Side-chain edits in a minibinder against a Campylobacter YopX family protein

The target was a YopX family protein from Campylobacter, and the sequence used may represent a single domain of it.

Target sequence: MKLKDFDFRIWTGNKFTKQNDFKGYANGLDEYVCEIELWTGYFDKNGNKIYENDILKNVFLDEIYYITRNDTYKLVEIIIYDKDCSNNLYREKESAGIRLLEIFGSNKNMSVIGNIHENADLLGE

Starting minibinder: PSPARRAELEAELVELDAQYSDHKRNFRHEVWAGEQDKDDVTENFMEIRATYLRQRSEILKGLAQ

Predicted structure:
């Protein structure tokens, strides 16, 4: 498996960098906090790849999804946010697994609207 | 609206939104369970959604007066 066949993006703590540009960080990666965010294998309705730490809008259900990784089991975990009558976001008690993107048709019903690094305010934080 | 009427409409809105959130949660569970035809489950939910949006619009009209 060649590195170019592995789809991911890198958050350096202040910006995203491309796989080809990552070589500049590899010399000190174990000394720095960089986040490698894997492609989920799914696309949104606009053809954008959905990566870990992306924030999605489900335009059919009018919900917000935070694509994260459960640290204990190392699996994709999708946190679901909905709004109350005051337009305040609240987190649903139950999270979902990666199947949510397939079953609810991410390429038909969902749009990437940001990511946790640059757009945490979308989750009411 | 009077202060009393406004309080009534706001309470109705809170309850309506909570009921709709329960409907969305049930819809997700029904689709995930896969025990029913997904298109039939979705069609039924579309009716619930349309009713919700109409009722919510009426409450908001009352609050605007």
């Amino acid at each position: 498996m060649k590195l170019k066949d592995f789809d991911f993006r890198i958050w350096t703590g202040n910006k995203f960098t491309k796989q080809n540009d990552f070589k500049g960080y590899a010399n000190g990666l174990d000394e720095y906090v960089c986040e490698i965010e894997l492609w989920t294998g799914y696309f949104d309705k606009n053809g954008n790849k959905i990566y870990e730490n992306d924030i999605l809008k489900n335009v059919f259900l009018d919900e917000i999804y935070y694509i994260t990784r459960n640290d204990t089991y190392k699996l994709v975990e999708i946190i679901i946010y909905d709004k109350d009558c005051s337009n305040n976001l609240y987190r649903e008690k139950e999270s979902a697994g990666i199947r949510l993107l397939e079953i609810f048709g991410s390429n038909k019903n969902m749009s990437v609207i940001g990511n946790i690094h640059e757009n945490a305010d979308l989750l009411g934080e | 609206p009077s202060p009393a009427r406004r309080a009534e409409l706001e309470a109705e809105l809170v309850e309506l939104d909570a009921q709709y959130s329960d409907h969305k949660r049930n819809f997700r569970h029904e689709v995930w369970a896969g025990e029913q035809d997904k298109d039939d489950v979705t069609e039924n939910f579309m009716e619930i959604r349309a009713t919700y949006l109409r009722q919510r619009s009426e409450i908001l009209k009352g609050l605007a007066q």

The site on the target combined a hydrophobic surface, formed by loop residues F60 and L61, strand residue I80 and helical residues L100, I103 and F104, with acidic residues including E63, D82 and E92. It also took in C85, in another loop. The 65-residue binder faced this site with two helices, helix 1 making most of the contacts.

All structures and outcomes here were computed rather than measured, so every statement about binding is a prediction from a modeled interface. Each variant was made from the best design so far and compared with it.

1. K38L, in binder helix 2, was expected to leave affinity about the same. The lysine had donated a hydrogen bond to the backbone of target I103, whereas leucine found no lasting partner, and binder W32 also lost touch with I103. These contacts apparently contributed little, and the starting design was retained.

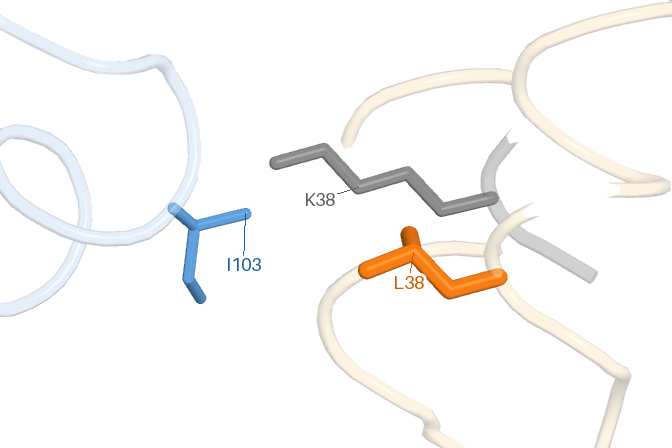
K38L beside target I103, with the old side chain in gray, the new one in orange and the target in blue. Throughout, dashed lines are the polar contacts of just the one model drawn; the text goes by what most predictions agree on, which may be fewer bonds.

2. W32M, in helix 1, was expected to enhance affinity. Tryptophan had rested against target L100 and I103, and methionine kept both contacts while also reaching R99 and F104. A flexible, unbranched side chain may have followed this helical surface more closely than a rigid indole ring could. The edit was carried forward.

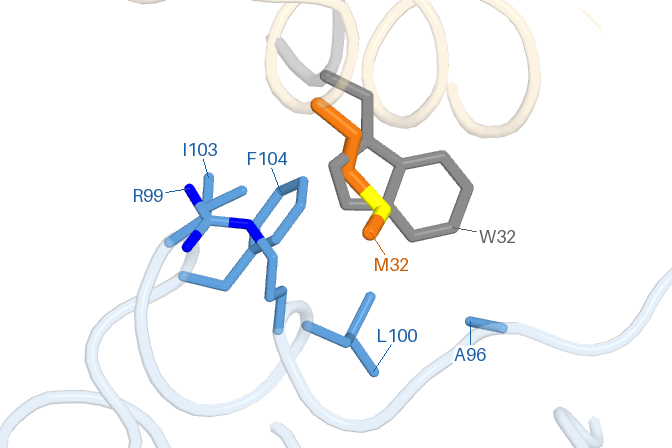
W32M with target A96, R99, L100, I103 and F104.

3. With M46E, in helix 2, predicted affinity was essentially unchanged. Glutamate lay against target F60 as methionine had, presumably through its methylene groups, and binder R28 gained a salt bridge to target E92. The added ion pair brought no evident net benefit, and M46 was kept.

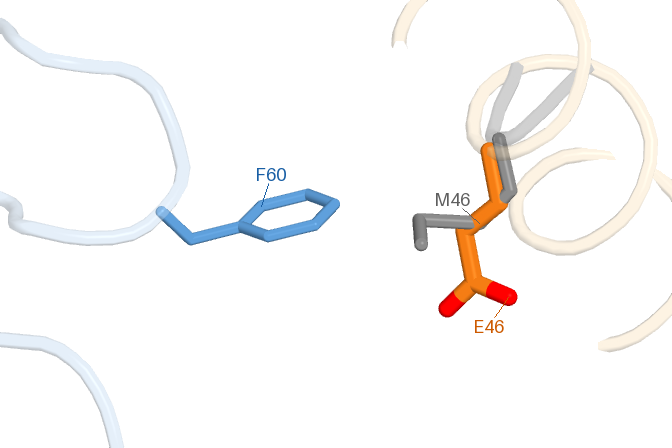
M46E next to target F60.

4. The helix 1 edit S21D was expected to reduce affinity. Serine had formed hydrogen bonds to target Y90 and E92. Aspartate preserved the bond to Y90 but placed a negative charge near target D82 and E92, while binder L13 and D17 lost their contact with target C85. Repulsion between carboxylates was the likely cause, and it may have eased this stretch of helix away from the target. Serine was retained.

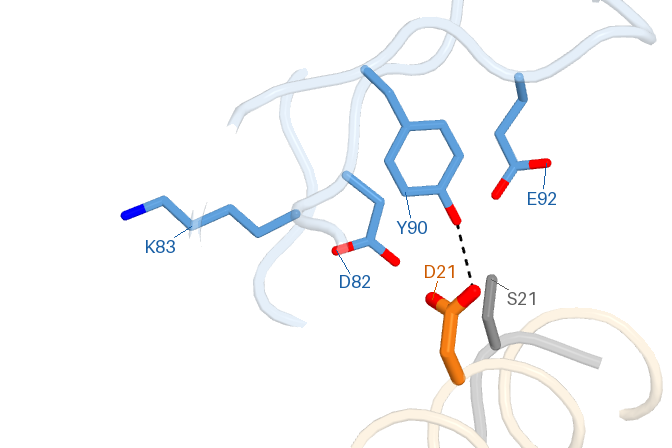
S21D among target D82, K83, Y90 and E92.

5. H29N, also in helix 1, made no appreciable difference to expected affinity. Histidine had been hydrogen-bonded to E94 in a target loop, while asparagine made no persistent contact. The bond seemed dispensable, as polar contacts often are when water can replace them. The edit was not adopted.

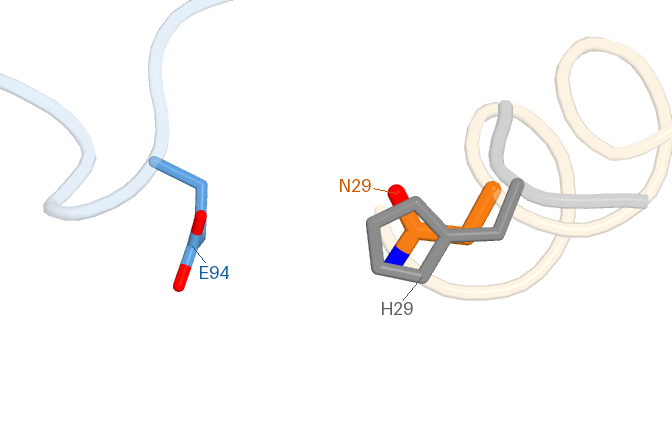
H29N near target E94.

6. Predicted affinity held level with L60M, in helix 2. Neither leucine nor methionine at this binder position engaged the target consistently, so the result was in keeping with a conservative exchange away from the interface. The binder kept L60.

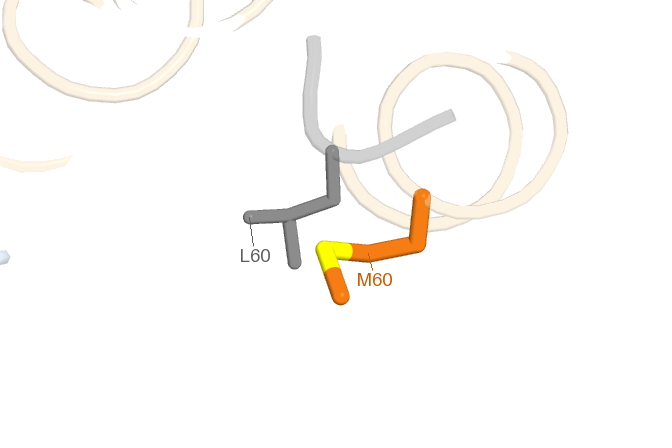
L60M, with no target residue near enough to be drawn.

7. F45I, in helix 2, was expected to have little effect on affinity. Isoleucine met target F60 and L61, as phenylalanine had, but contacts shifted elsewhere. Binder Y20 and T42 gained hydrogen bonds to target D62 and N109, respectively, and binder R28 reached target L100. Meanwhile, binder L13 left target C85, binder S21 lost its bond to target Y90, and binder K24 lost its salt bridge to target E63. The gains and losses may have canceled, and F45 stayed.

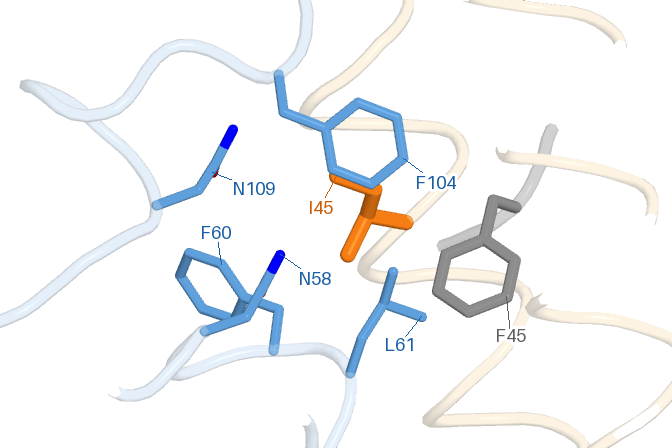
F45I with target N58, F60, L61, F104 and N109, the old binder superimposed on the new pose.

8. R28N, in helix 1, was expected to reduce affinity sharply. Arginine had paired with the carboxylate of target E63 while lying against target I80 and F104. With asparagine, the binder could not be placed reliably on the target. The short, neutral amide probably supplied neither the reach nor the charge that this mixed surface favored, and arginine was retained.

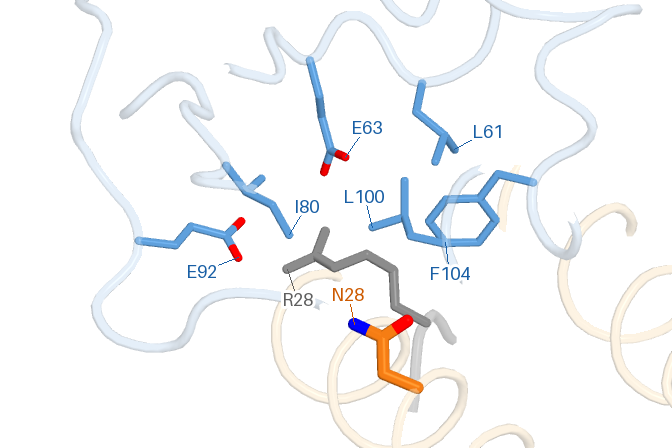
R28N with target L61, E63, I80, E92, L100 and F104.

9. For V14L, in helix 1, expected affinity was much as before. Leucine touched target C85 just as valine had, so its extra carbon found no new partner. Elsewhere, a salt bridge formed between binder R28 and target E92, while that between binder K24 and target E63 disappeared. V14 was kept.

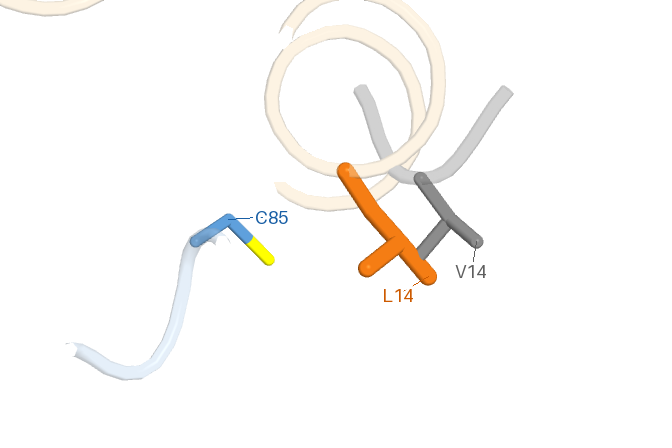
V14L beside target C85.

10. R28Y was expected to reduce affinity by a large margin. In place of arginine's contacts with target E63, I80 and F104, the model offered no dependable binding arrangement. Tyrosine is large and can cover hydrophobic surfaces, but it is uncharged and its ring is rigid, which suggested that bulk alone could not replace arginine. The edit was discarded.

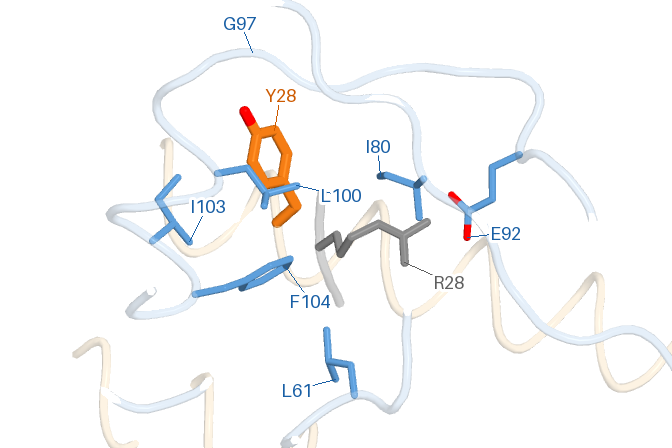
R28Y amid target residues including L61, I80, E92, L100 and F104.

11. R28L brought a steep reduction in expected affinity, and the position of the binder was again uncertain. Leucine might have suited target I80 and F104, but it is shorter than arginine and cannot form a salt bridge with target E63. Hydrophobic character by itself appeared insufficient, and R28 remained.

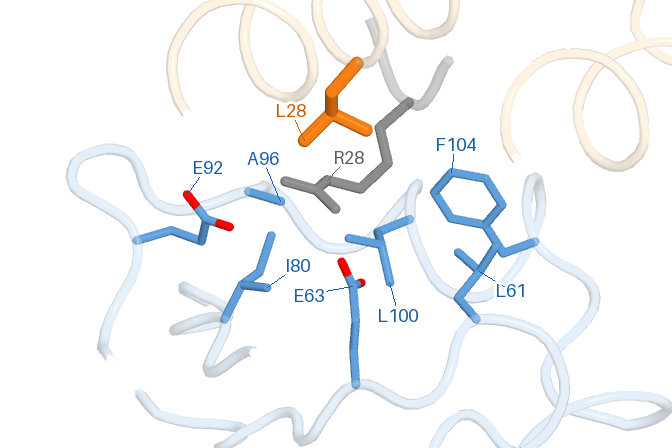
R28L with nearby target residues, including E63, I80, L100 and F104.

12. The charge reversal K38E, in helix 2, was predicted to be roughly neutral for affinity. Lysine's hydrogen bond to the backbone of target I103 gave way to a glancing contact. Binder R28 gained a salt bridge to target E92, and binder M32 lost contact with target F104. Together with K38L, this suggested that the position had little need for positive charge. The best design so far was unchanged.

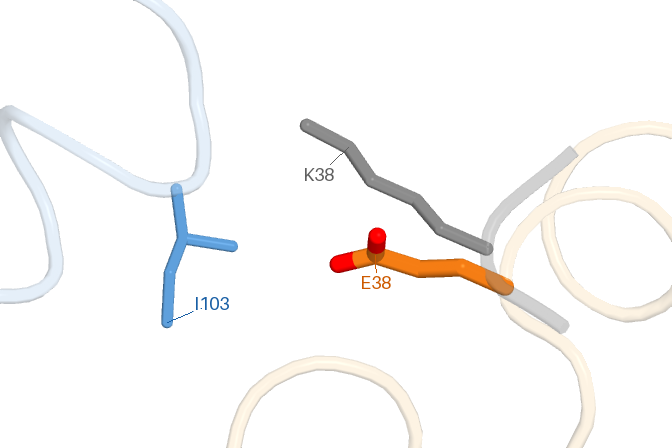
K38E next to target I103.

13. D17V, in helix 1, was expected to enhance affinity. Aspartate had leaned on target C85, whereas valine fitted against both C85 and the neighboring D84. The gain plausibly came from broader nonpolar contact, from removing a negative charge near an acidic part of the target, or from both. The variant, carrying D17V+W32M, became the best design so far.

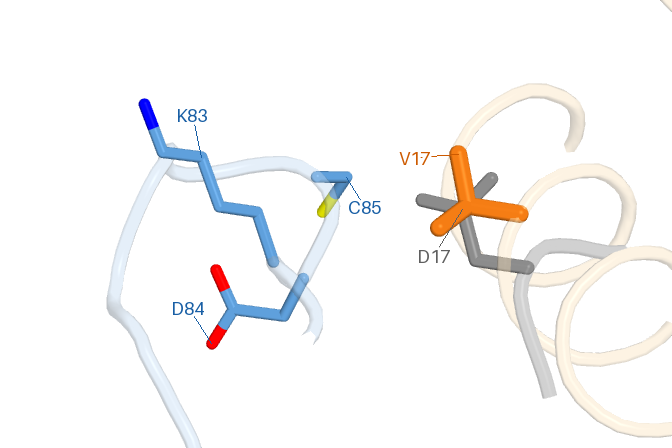
D17V with target K83, D84 and C85.

14. With V31L, also in helix 1, expected affinity was enhanced further. Leucine contacted the same target residues as valine, I103 and F104, while binder R28 gained contact with target L100 and binder M32 lost contact with target F104. The longer side chain may have filled the space against the target helix more completely, although the contacts alone did not establish this. The edit was carried forward, giving D17V+V31L+W32M.

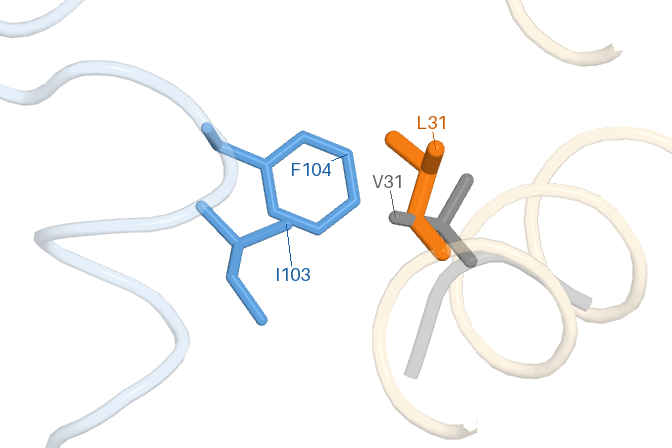
V31L against target I103 and F104.

15. R28E was expected to reduce affinity severely. Arginine had formed a salt bridge with target E63 and nestled against target I80, L100 and F104. Glutamate held no stable contact, and the binder adopted a different pose. Repulsion from E63 may have contributed, but the neutral replacements had also fared badly, so the likelier common cause was loss of arginine's combined length and positive charge. R28 was kept.

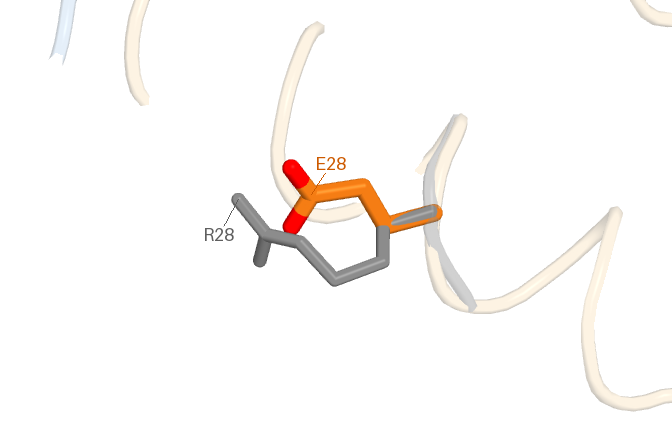
R28E, with the old binder superimposed on the new pose and no target residue near enough to be drawn.

16. R49Q, in helix 2, was expected to enhance affinity. Glutamine, like arginine, lay against target F60 and formed a hydrogen bond to its backbone, so the contacts did not explain the improvement. One possibility was that the shorter side chain gave up less conformational freedom in making the same interactions. The edit was retained.

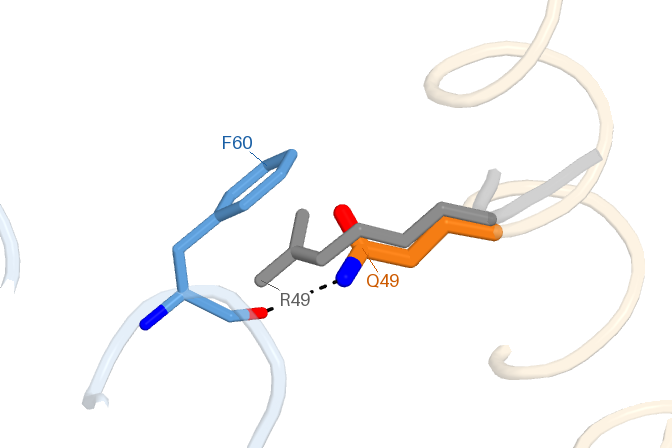
R49Q beside target F60.

The best design overall carried D17V+V31L+W32M+R49Q. Its predicted affinity was far higher than that of the starting design, and its interface was modeled with confidence.

Final minibinder: PSPARRAELEAELVELVAQYSDHKRNFRHELMAGEQDKDDVTENFMEIQATYLRQRSEILKGLAQ

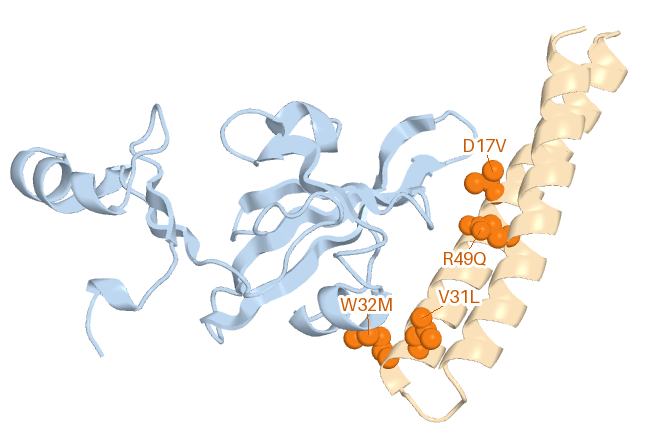
The final complex, with the target in pale blue, the binder in pale orange and the side chains that differ from the start as orange spheres.

Above all, the predictions favored arginine at binder position 28, where asparagine, tyrosine, leucine and glutamate each carried a large penalty. In the final model it lay against target I80, L100 and F104 without the earlier salt bridge to E63, so that ion pair was unlikely to be its whole contribution. Nearby, the target helix was best matched by leucine at binder position 31 and methionine at 32. Valine was preferred to aspartate at 17, opposite target D84 and C85, and glutamine to arginine at 49, opposite target F60.

Binder K24 and R25 supplied salt bridges to the acidic part of the site, and binder F27 covered target F60 and L61, although none of these was varied. Binder positions 14, 29, 38, 45, 46 and 60 tolerated the replacements tried. Overall, the predictions favored well-fitted aliphatic side chains along helix 1, an intact R28 and a small neutral hydrogen-bonding residue at 21, with negative charge avoided at positions 17, 21 and 28.